A binder for this site on a DUF302 domain-containing protein from Alphaproteobacteria had to cover a patch of nonpolar side chains while accommodating the charged residues, mostly acidic, around it. Burying the former is generally favorable, whereas shielding a charge from water is costly unless it finds a partner.

Target sequence: MRTAHDIHELIARALHEKELQRQREARLLAEEVEARRVFLQAARAVFTHVIMPEMERFGGILHQARMRPTVSDTGAFYLPGSSDASLVAKFALPLLRDTVSLPLSVSFEAVFPVGMAIYYGDAEAAHAGDKAAIEEVPLEDVTRDLVEDHLVRVLENHLHEL

Starting minibinder: MTAAELFLRIFAKLRAEYKRAGVRTEEEFQAQMEIFRRIFYREFYRYKRENPELTEEQIDAYWEIFERHMREAFEAARARR

Predicted complex (target, then binder):
């Protein structure tokens, strides 16, 4: 037969175990939040200092050649505490025919914790929702040359469809 | 370099190895995770020698985050097949 003391000890152990579990879950969350913060900070730097400058530079060259490039960036200021912001930069050339079979846009999306995911698509089609990344690279490997290589591929596709 | 930065670097390297391994079965997944666990903890203990404020509990948390994301990738790939 269990005494009142035995029952109190059972309750105390159960409450202690629940507190230890809560502490473990809090530590896991804290580390994930910090890793996301570091990732987003690094991703924003890549967009600001590498991707967008190169897209604007390349787009400017094509604009002077009277091609109609578009450069868009959804990497606007990200409020602290939100984990769902999508950081995407897209470069596109216009669709000239209804029967174009080659992709005319490329998008760069930061995907935690993977890195940068790279997608090709139509100039008008949304790259979200129905996309298959053709390449995933760590944020530190996203260089000016890497970005340019993908922009050239879009240009080559566009020229092929002329 | 911070512990979070190390985590992200290790994640990227091991994910590339994971993709090359062509893991298809649960058994293959578990085997790959055991290999990755050894590499992961080796790198974090190396970091901890120079950064003693990093606790064992923090390293365990980073591993849990890693394994969860790898498990999600494995399950997503299986569902698509």
């Amino acid at each position: 037969m269990r005494t009142a003391h035995d029952i109190h000890e059972l309750i105390a152990r159960a409450l202690h175990e629940k507190e230890l579990q809560r502490q473990r879950e809090a530590r896991l969350l804290a580390e994930e939040v910090e890793a996301r913060r570091v990732f987003l900070q690094a991703a924003r730097a890549v967009f600001t200092h590498v991707i967008m400058p190169e897209m604007e530079r390349f787009g400017g060259i094509l604009h002077q050649a009277r091609m109609r490039p578009t450069v868009s960036d959804t990497g606007a200021f990200y409020l602290p505490g939100s984990s769902d912001a999508s950081l995407v930069a897209k470069f596109a050339l216009p669709l000239l025919r209804d029967t174009v079979s080659l992709p005319l846009s490329v998008s760069f999306e930061a995907v935690f914790p993977v890195g940068m995911a790279i997608y090709y698509g139509d100039a008008e089609a949304a790259h979200a929702g129905d996309k298959a990344a053709i390449e995933e690279v760590p944020l530190e490997d996203v260089t000016r040359d890497l970005v340019e290589d993908h922009l050239v591929r879009v240009l080559e596709n566009h020229l092929h469809e002329l | 370099m911070t512990a979070a930065e190390l985590f992200l670097r290790i994640f990227a390297k091991l994910r590339a190895e994971y993709k090359r391994a062509g893991v298809r079965t649960e058994e293959e997944f578990q085997a790959q995770m055991e290999i990755f666990r050894r590499i992961f903890y080796r790198e974090f203990y190396r970091y901890k020698r120079e950064n003693p404020e990093l606790t064992e509990e923090q390293i365990d948390a980073y591993w849990e985050i890693f394994e969860r994301h790898m498990r999600e990738a494995f399950e997503a790939a299986r569902a698509r097949r």

All structures and binding outcomes here were computational predictions, and none was measured.

In the starting design, binder helix 1 laid Leu8 and Phe11 across the target's Val38, Phe39, Phe112, Pro113 and Val114, while helix 3 ran alongside target Arg27, Leu28, Glu31 and Glu32. Each trial was compared with the parent sequence, meaning the best design up to that point.

## Trial 1: positions 5, 7 and 54

Glu5Gln, Phe7Tyr and Leu54Phe together made predicted binding far weaker. Binder Phe7 had rested on target Ala35, Glu5 had grazed target Val38, and the loop residue Leu54 had made no lasting contact. The variant had no reliable binding position, so its contacts could not identify the cause.

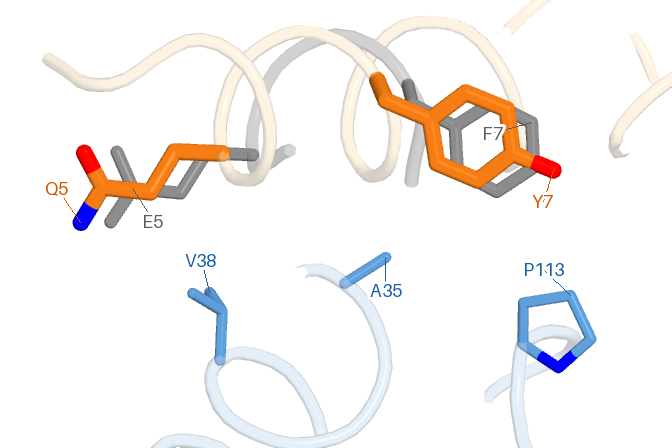
Phe7Tyr and Glu5Gln, with old side chains in gray, new ones in orange, and target Ala35, Val38 and Pro113 in blue. Only one of the repeated predictions is pictured each time, with dashes for its possible hydrogen bonds; the description keeps to bonds found in a majority of the models.

## Trial 2: positions 16 and 69

Ala16Arg with His69Glu was inferior by the score. On helix 1, Arg16 gained a salt bridge to target Asp141. On helix 3, His69 had touched target Phe112 and Pro113, but Glu69 kept only Pro113. Replacing a ring with a carboxylate there may have outweighed the new bridge.

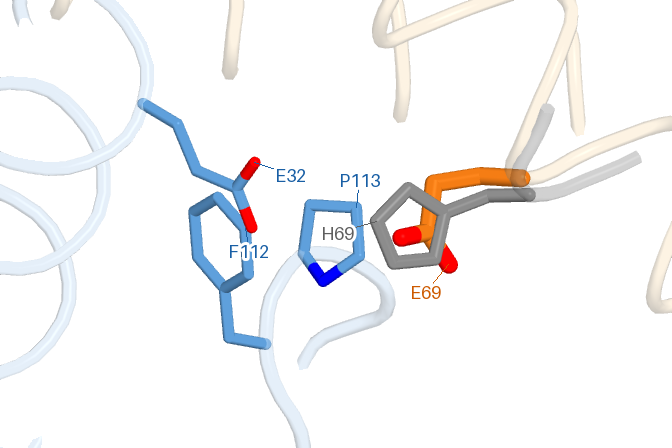
His69Glu beside target Glu32, Phe112 and Pro113.

## Trial 3: positions 4, 12 and 69

Ala4Val, Ala12Trp and His69Met produced a large predicted loss. The original residues had met target Val38, Pro138 and the Phe112–Pro113 loop, respectively, and no credible complex emerged for the variant. Enlarging two interface alanines may have caused crowding, although no substitution was isolated.

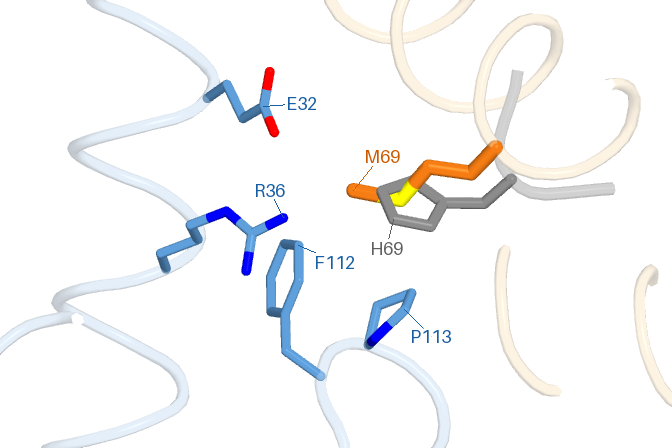
His69Met with target Glu32, Arg36, Phe112 and Pro113.

## Trial 4: position 16

Ala16Arg alone left predicted binding about the same and was not kept. The arginine reached target Pro138, where alanine had made no stable contact. Its neutrality pointed to His69Glu as the likelier liability in trial 2.

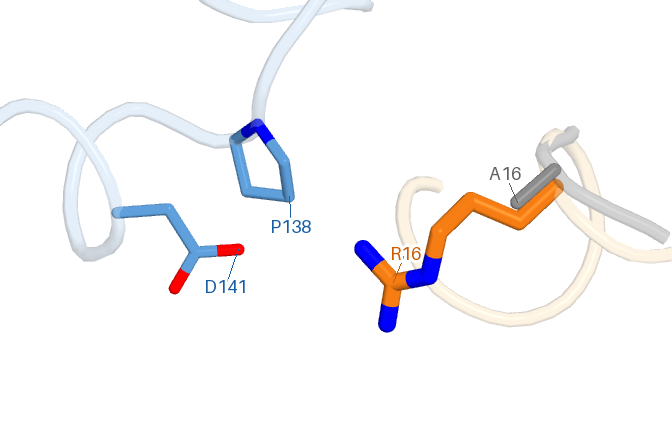
Ala16Arg near target Pro138 and Asp141.

## Trial 5: positions 16, 40 and 76

Ala16Arg, Phe40Leu and Ala76Arg were predicted to improve binding, and all three entered the parent sequence. Binder Arg16 now both lay against target Pro138 and paired with Asp141, while binder Phe7 lost its contact with target Ala35. Positions 40, on helix 2, and 76, on helix 3, had no persistent target contact before or after. Since Ala16Arg alone had been neutral, one or both probably contributed, in a way the contacts did not reveal.

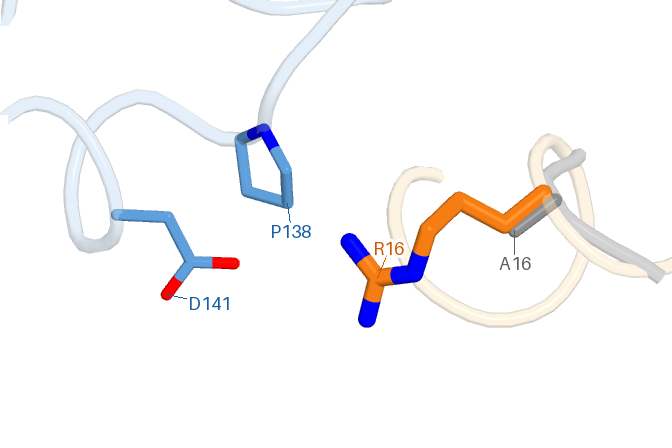
Ala16Arg with target Pro138 and Asp141.

## Trial 6: positions 11 and 19

Predicted binding was far weaker with Phe11Arg and Lys19Asn. Binder Phe11 had covered target Pro113 and Val114, and Lys19 had formed a salt bridge with target Glu136. The variant could not be placed reliably. A charge on the nonpolar patch, the removal of an ion pair, or both could have been responsible.

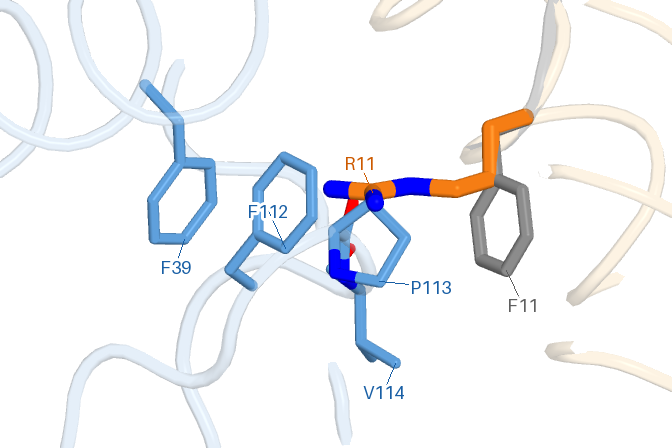
Phe11Arg, overlaid on the earlier design's pose, with target Phe39, Phe112, Pro113 and Val114.

## Trial 7: position 61

Ala61Asp gave a predicted gain and was carried forward. On helix 3, aspartate preserved alanine's contacts with target Leu28 and Glu31 and added a salt bridge to target Arg27. That pairing apparently outweighed the nearby negative charge of Glu31 and the loss of three interactions: binder Ala4 with target Val38, binder Glu57 with Arg27, and binder Tyr62's hydrogen bond to Glu31.

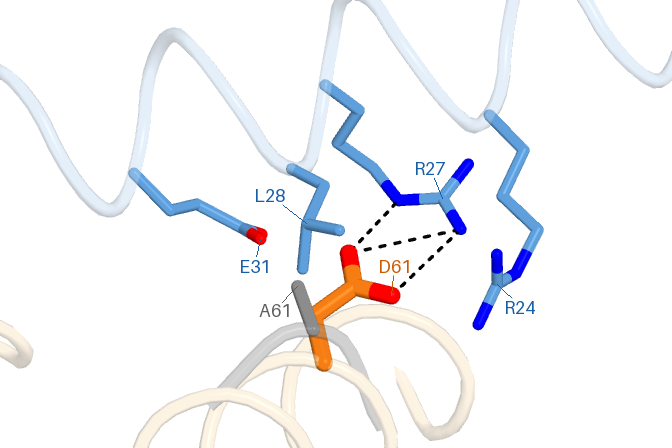
Ala61Asp among target Arg24, Arg27, Leu28 and Glu31.

## Trial 8: positions 8, 64 and 68

The combination of Leu8Met, Glu64Ser and Arg68Asn was far inferior by the score. In the parent sequence, Leu8 sat against target Val38 and Phe39, Glu64 touched target Leu28, and Arg68 paired with target Glu32. Packing and charge changed together, and without a dependable model of the complex their effects could not be separated.

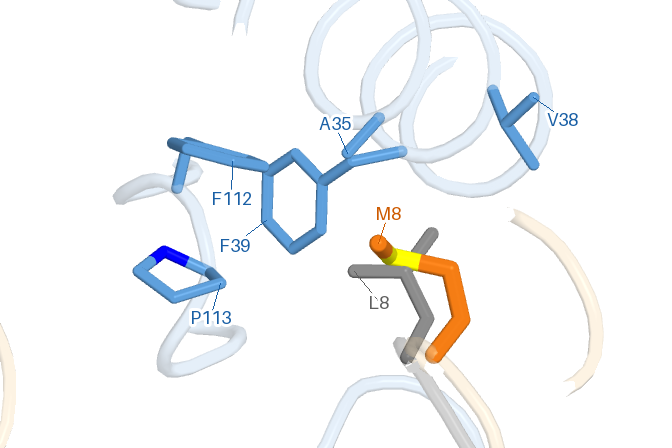
Leu8Met, overlaid on the earlier design's pose, with target Ala35, Val38, Phe39, Phe112 and Pro113.

## Trial 9: positions 45 and 76

Tyr45Arg and Arg76Glu were predicted to impair binding severely. By now, Arg76 in the parent sequence had a salt bridge to target Glu136. The variant sat differently on the target, with Glu76 pairing with target Arg144, while position 45 on helix 2 held no steady contact in either design. Reversing the charge opposite Glu136 plausibly displaced the binder, though Tyr45Arg may also have mattered.

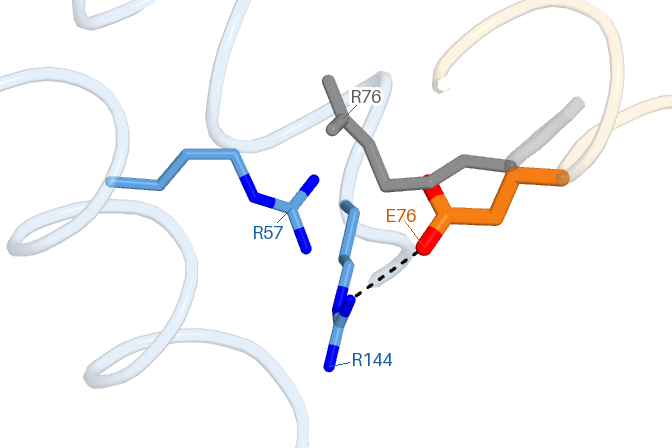
Arg76Glu with target Arg57 and Arg144, the old binder overlaid on the new pose.

## Trial 10: position 69

His69Glu by itself caused a large predicted loss. Binder His69 had hydrogen-bonded to target Glu32 and leaned on Phe112 and Pro113. Glutamate retained only the Pro113 contact and brought a negative charge close to Glu32, probably exchanging attraction for repulsion. The interactions lost in trial 7 returned but did not compensate.

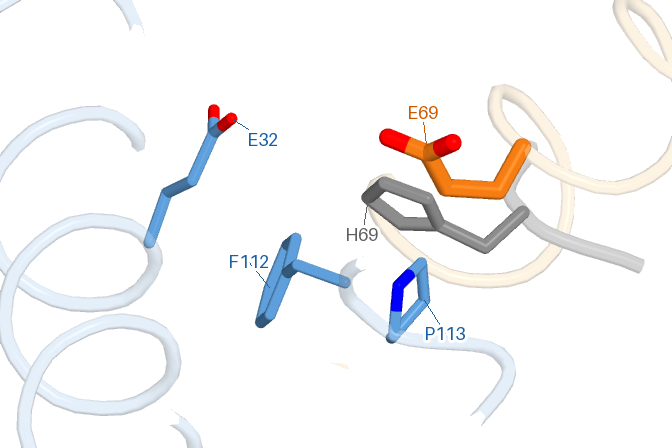
His69Glu with target Glu32, Phe112 and Pro113.

## Trial 11: position 7

With Phe7Tyr alone, predicted binding was far weaker. Binder Phe7 had only brushed target Ala35 and Pro113, yet adding a hydroxyl left no trustworthy bound arrangement. Such light contacts did not explain so large an effect; the hydroxyl may have been hard to bury.

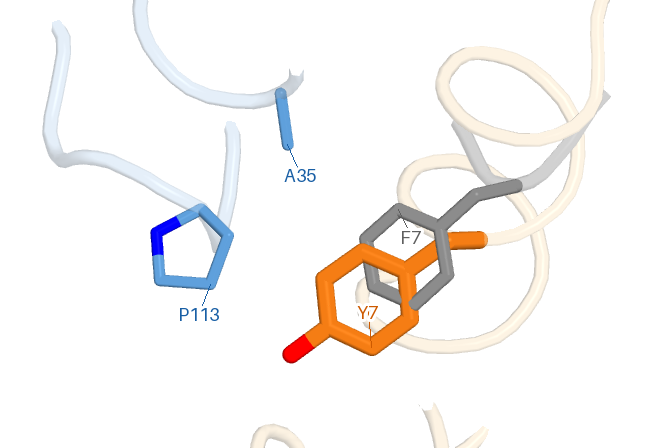
Phe7Tyr near target Ala35 and Pro113.

## Trial 12: position 4

Ala4Pro made little difference to predicted binding, and the parent sequence stood. Binder Ala4 had contacted target Glu34 and Ala35. Proline kept only Ala35, and binder Tyr62 lost its packing against target Glu31. Proline is often tolerated in the first turn of a helix, which may have applied here.

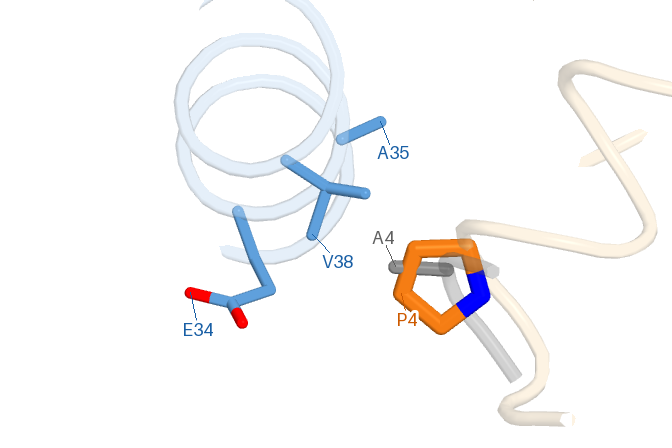
Ala4Pro beside target Glu34, Ala35 and Val38.

## Trial 13: position 57

Glu57Lys was essentially level by the score and was not adopted. On helix 3, glutamate had scarcely reached target Arg27, whereas lysine lay against it. Tolerance of either charge suggested that this position contributed little.

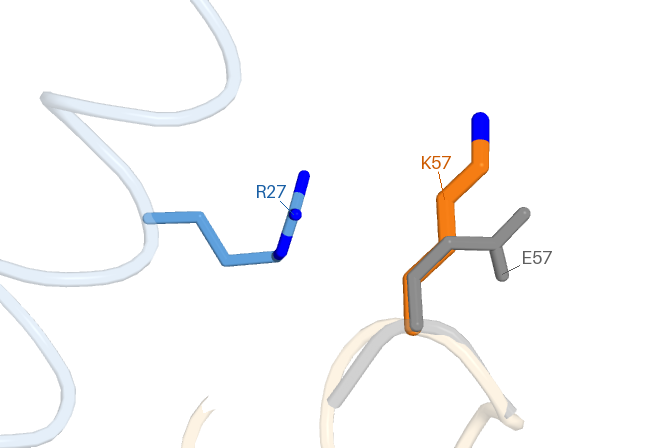
Glu57Lys next to target Arg27.

## Trial 14: positions 15 and 69

Arg15Tyr with His69Glu made predicted binding stronger, and both joined the parent sequence. On helix 1, Tyr15 traded arginine's salt bridge to target Glu136 for packing across Val114, Glu136 and Pro138, a surface suited to a broad ring. Binder Glu69 lost histidine's hydrogen bond and remained near the like charge of target Glu32, but this time it held both Phe112 and Pro113 and paired with target Arg36. Binder Arg68 also came near Arg36, a possible repulsion.

Trial 10 had tested His69Glu on the same parent sequence, so Arg15Tyr made the difference, perhaps by seating the binder so that Glu69 found a partner. Whether glutamate was preferable to histidine alongside Tyr15 went untested.

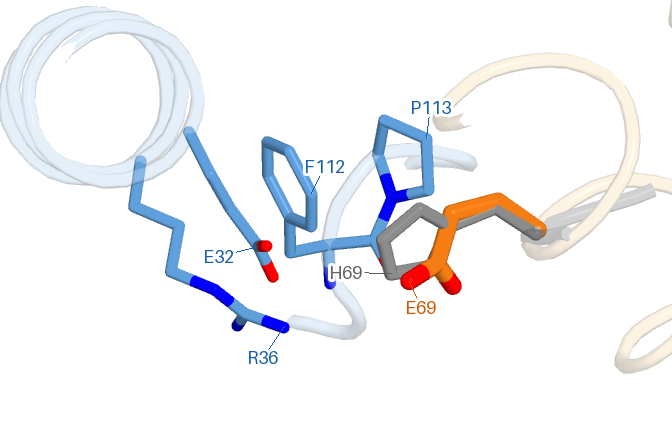
His69Glu among target Glu32, Arg36, Phe112 and Pro113.

## Trial 15: positions 65, 69 and 80

A large predicted loss followed Ile65Arg, Glu69Ile and Arg80Thr, all on helix 3. Binder Ile65 had nestled against target Leu28 and Glu32, Glu69 had paired with target Arg36, and Arg80 had touched target Ile134 and hydrogen-bonded to the Ala133 backbone. The variant had no convincing placement, and losing any of these interactions could have contributed.

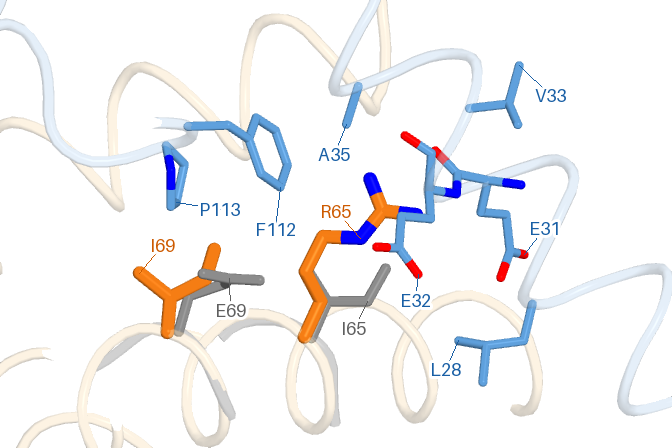
Glu69Ile and Ile65Arg, overlaid on the earlier design's pose, with target residues including Leu28, Glu32, Phe112 and Pro113.

## Trial 16: position 61

Asp61Glu was far inferior by the score. Binder Asp61 had bridged to target Arg27 while fitting against Leu28 and Glu31, and the variant gave no reliable complex. With the charge unchanged, the extra methylene was the likely problem, perhaps misplacing the carboxylate in a space that had accepted the shorter alanine and aspartate.

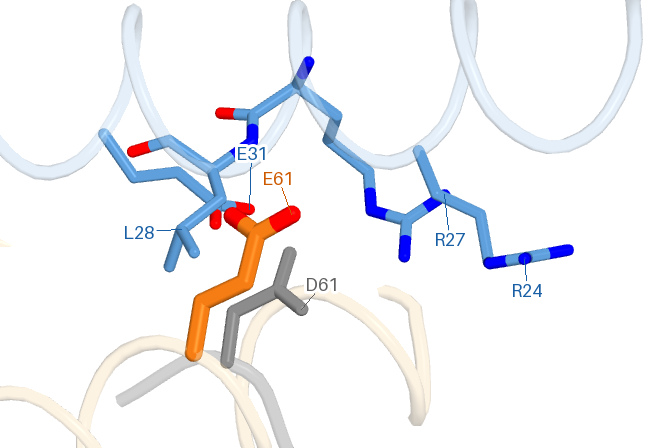
Asp61Glu, overlaid on the earlier design's pose, with target Arg24, Arg27, Leu28 and Glu31.

## Trial 17: position 8

Leu8His was predicted to impair binding greatly. Leucine had packed against target Val38 and Phe39, whereas histidine only skimmed them and target Ala42, Leu139 and Glu140. Binder Glu5 gained contact with Val38, but binder Ala4 and Phe7 came away from target Ala35 and Pro113, respectively. The polar ring appeared to fit this hydrophobic surface poorly.

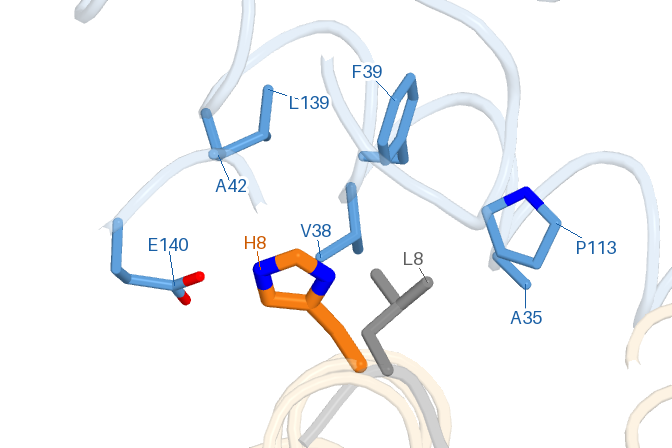
Leu8His with target residues including Val38, Phe39, Ala42, Leu139 and Glu140.

## The resulting design and the target's preferences

The best design came from trial 14 and was far superior to the start by the score, with a confidently predicted interface. It carried Arg15Tyr, Ala16Arg, Phe40Leu, Ala61Asp, His69Glu and Ala76Arg.

Final sequence: MTAAELFLRIFAKLYREYKRAGVRTEEEFQAQMEIFRRILYREFYRYKRENPELTEEQIDDYWEIFEREMREAFERARARR

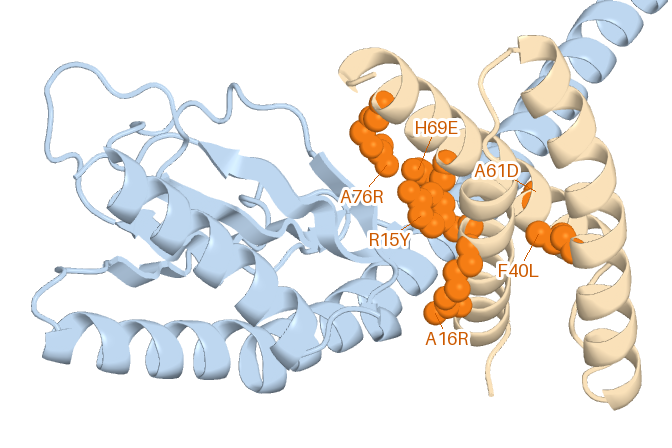
The whole final complex, with the target in pale blue, the binder in pale orange, and side chains that differ from the start as orange spheres.

On binder helix 1, the predictions favored a largely nonpolar face: Leu8 against target Val38 and Phe39, Phe7 and Phe11 at target Pro113, and Tyr15 spanning target Val114 and Pro138. On helix 3, Ile65 supplied similar packing against target Leu28, although it was never varied alone.

Around that face, the favored design matched individual charges. Binder Asp61 met target Arg27, Arg16 met target Glu140 and Asp141, Arg68 met target Glu32, and Arg76 met target Glu136. Of these, only the short acid at 61 showed a predicted gain in isolation. Binder Lys19, Gln58 and Arg80 added hydrogen bonds, while positions 4 and 57 tolerated proline and lysine, respectively.

The predictions argued against tyrosine at binder position 7, histidine at 8 and a longer acid at 61. Less directly, they disfavored a charge at 11 or an acid at 76. Glutamate at 69 was acceptable only alongside Tyr15, where it paired with target Arg36; without that support, the predictions favored keeping histidine.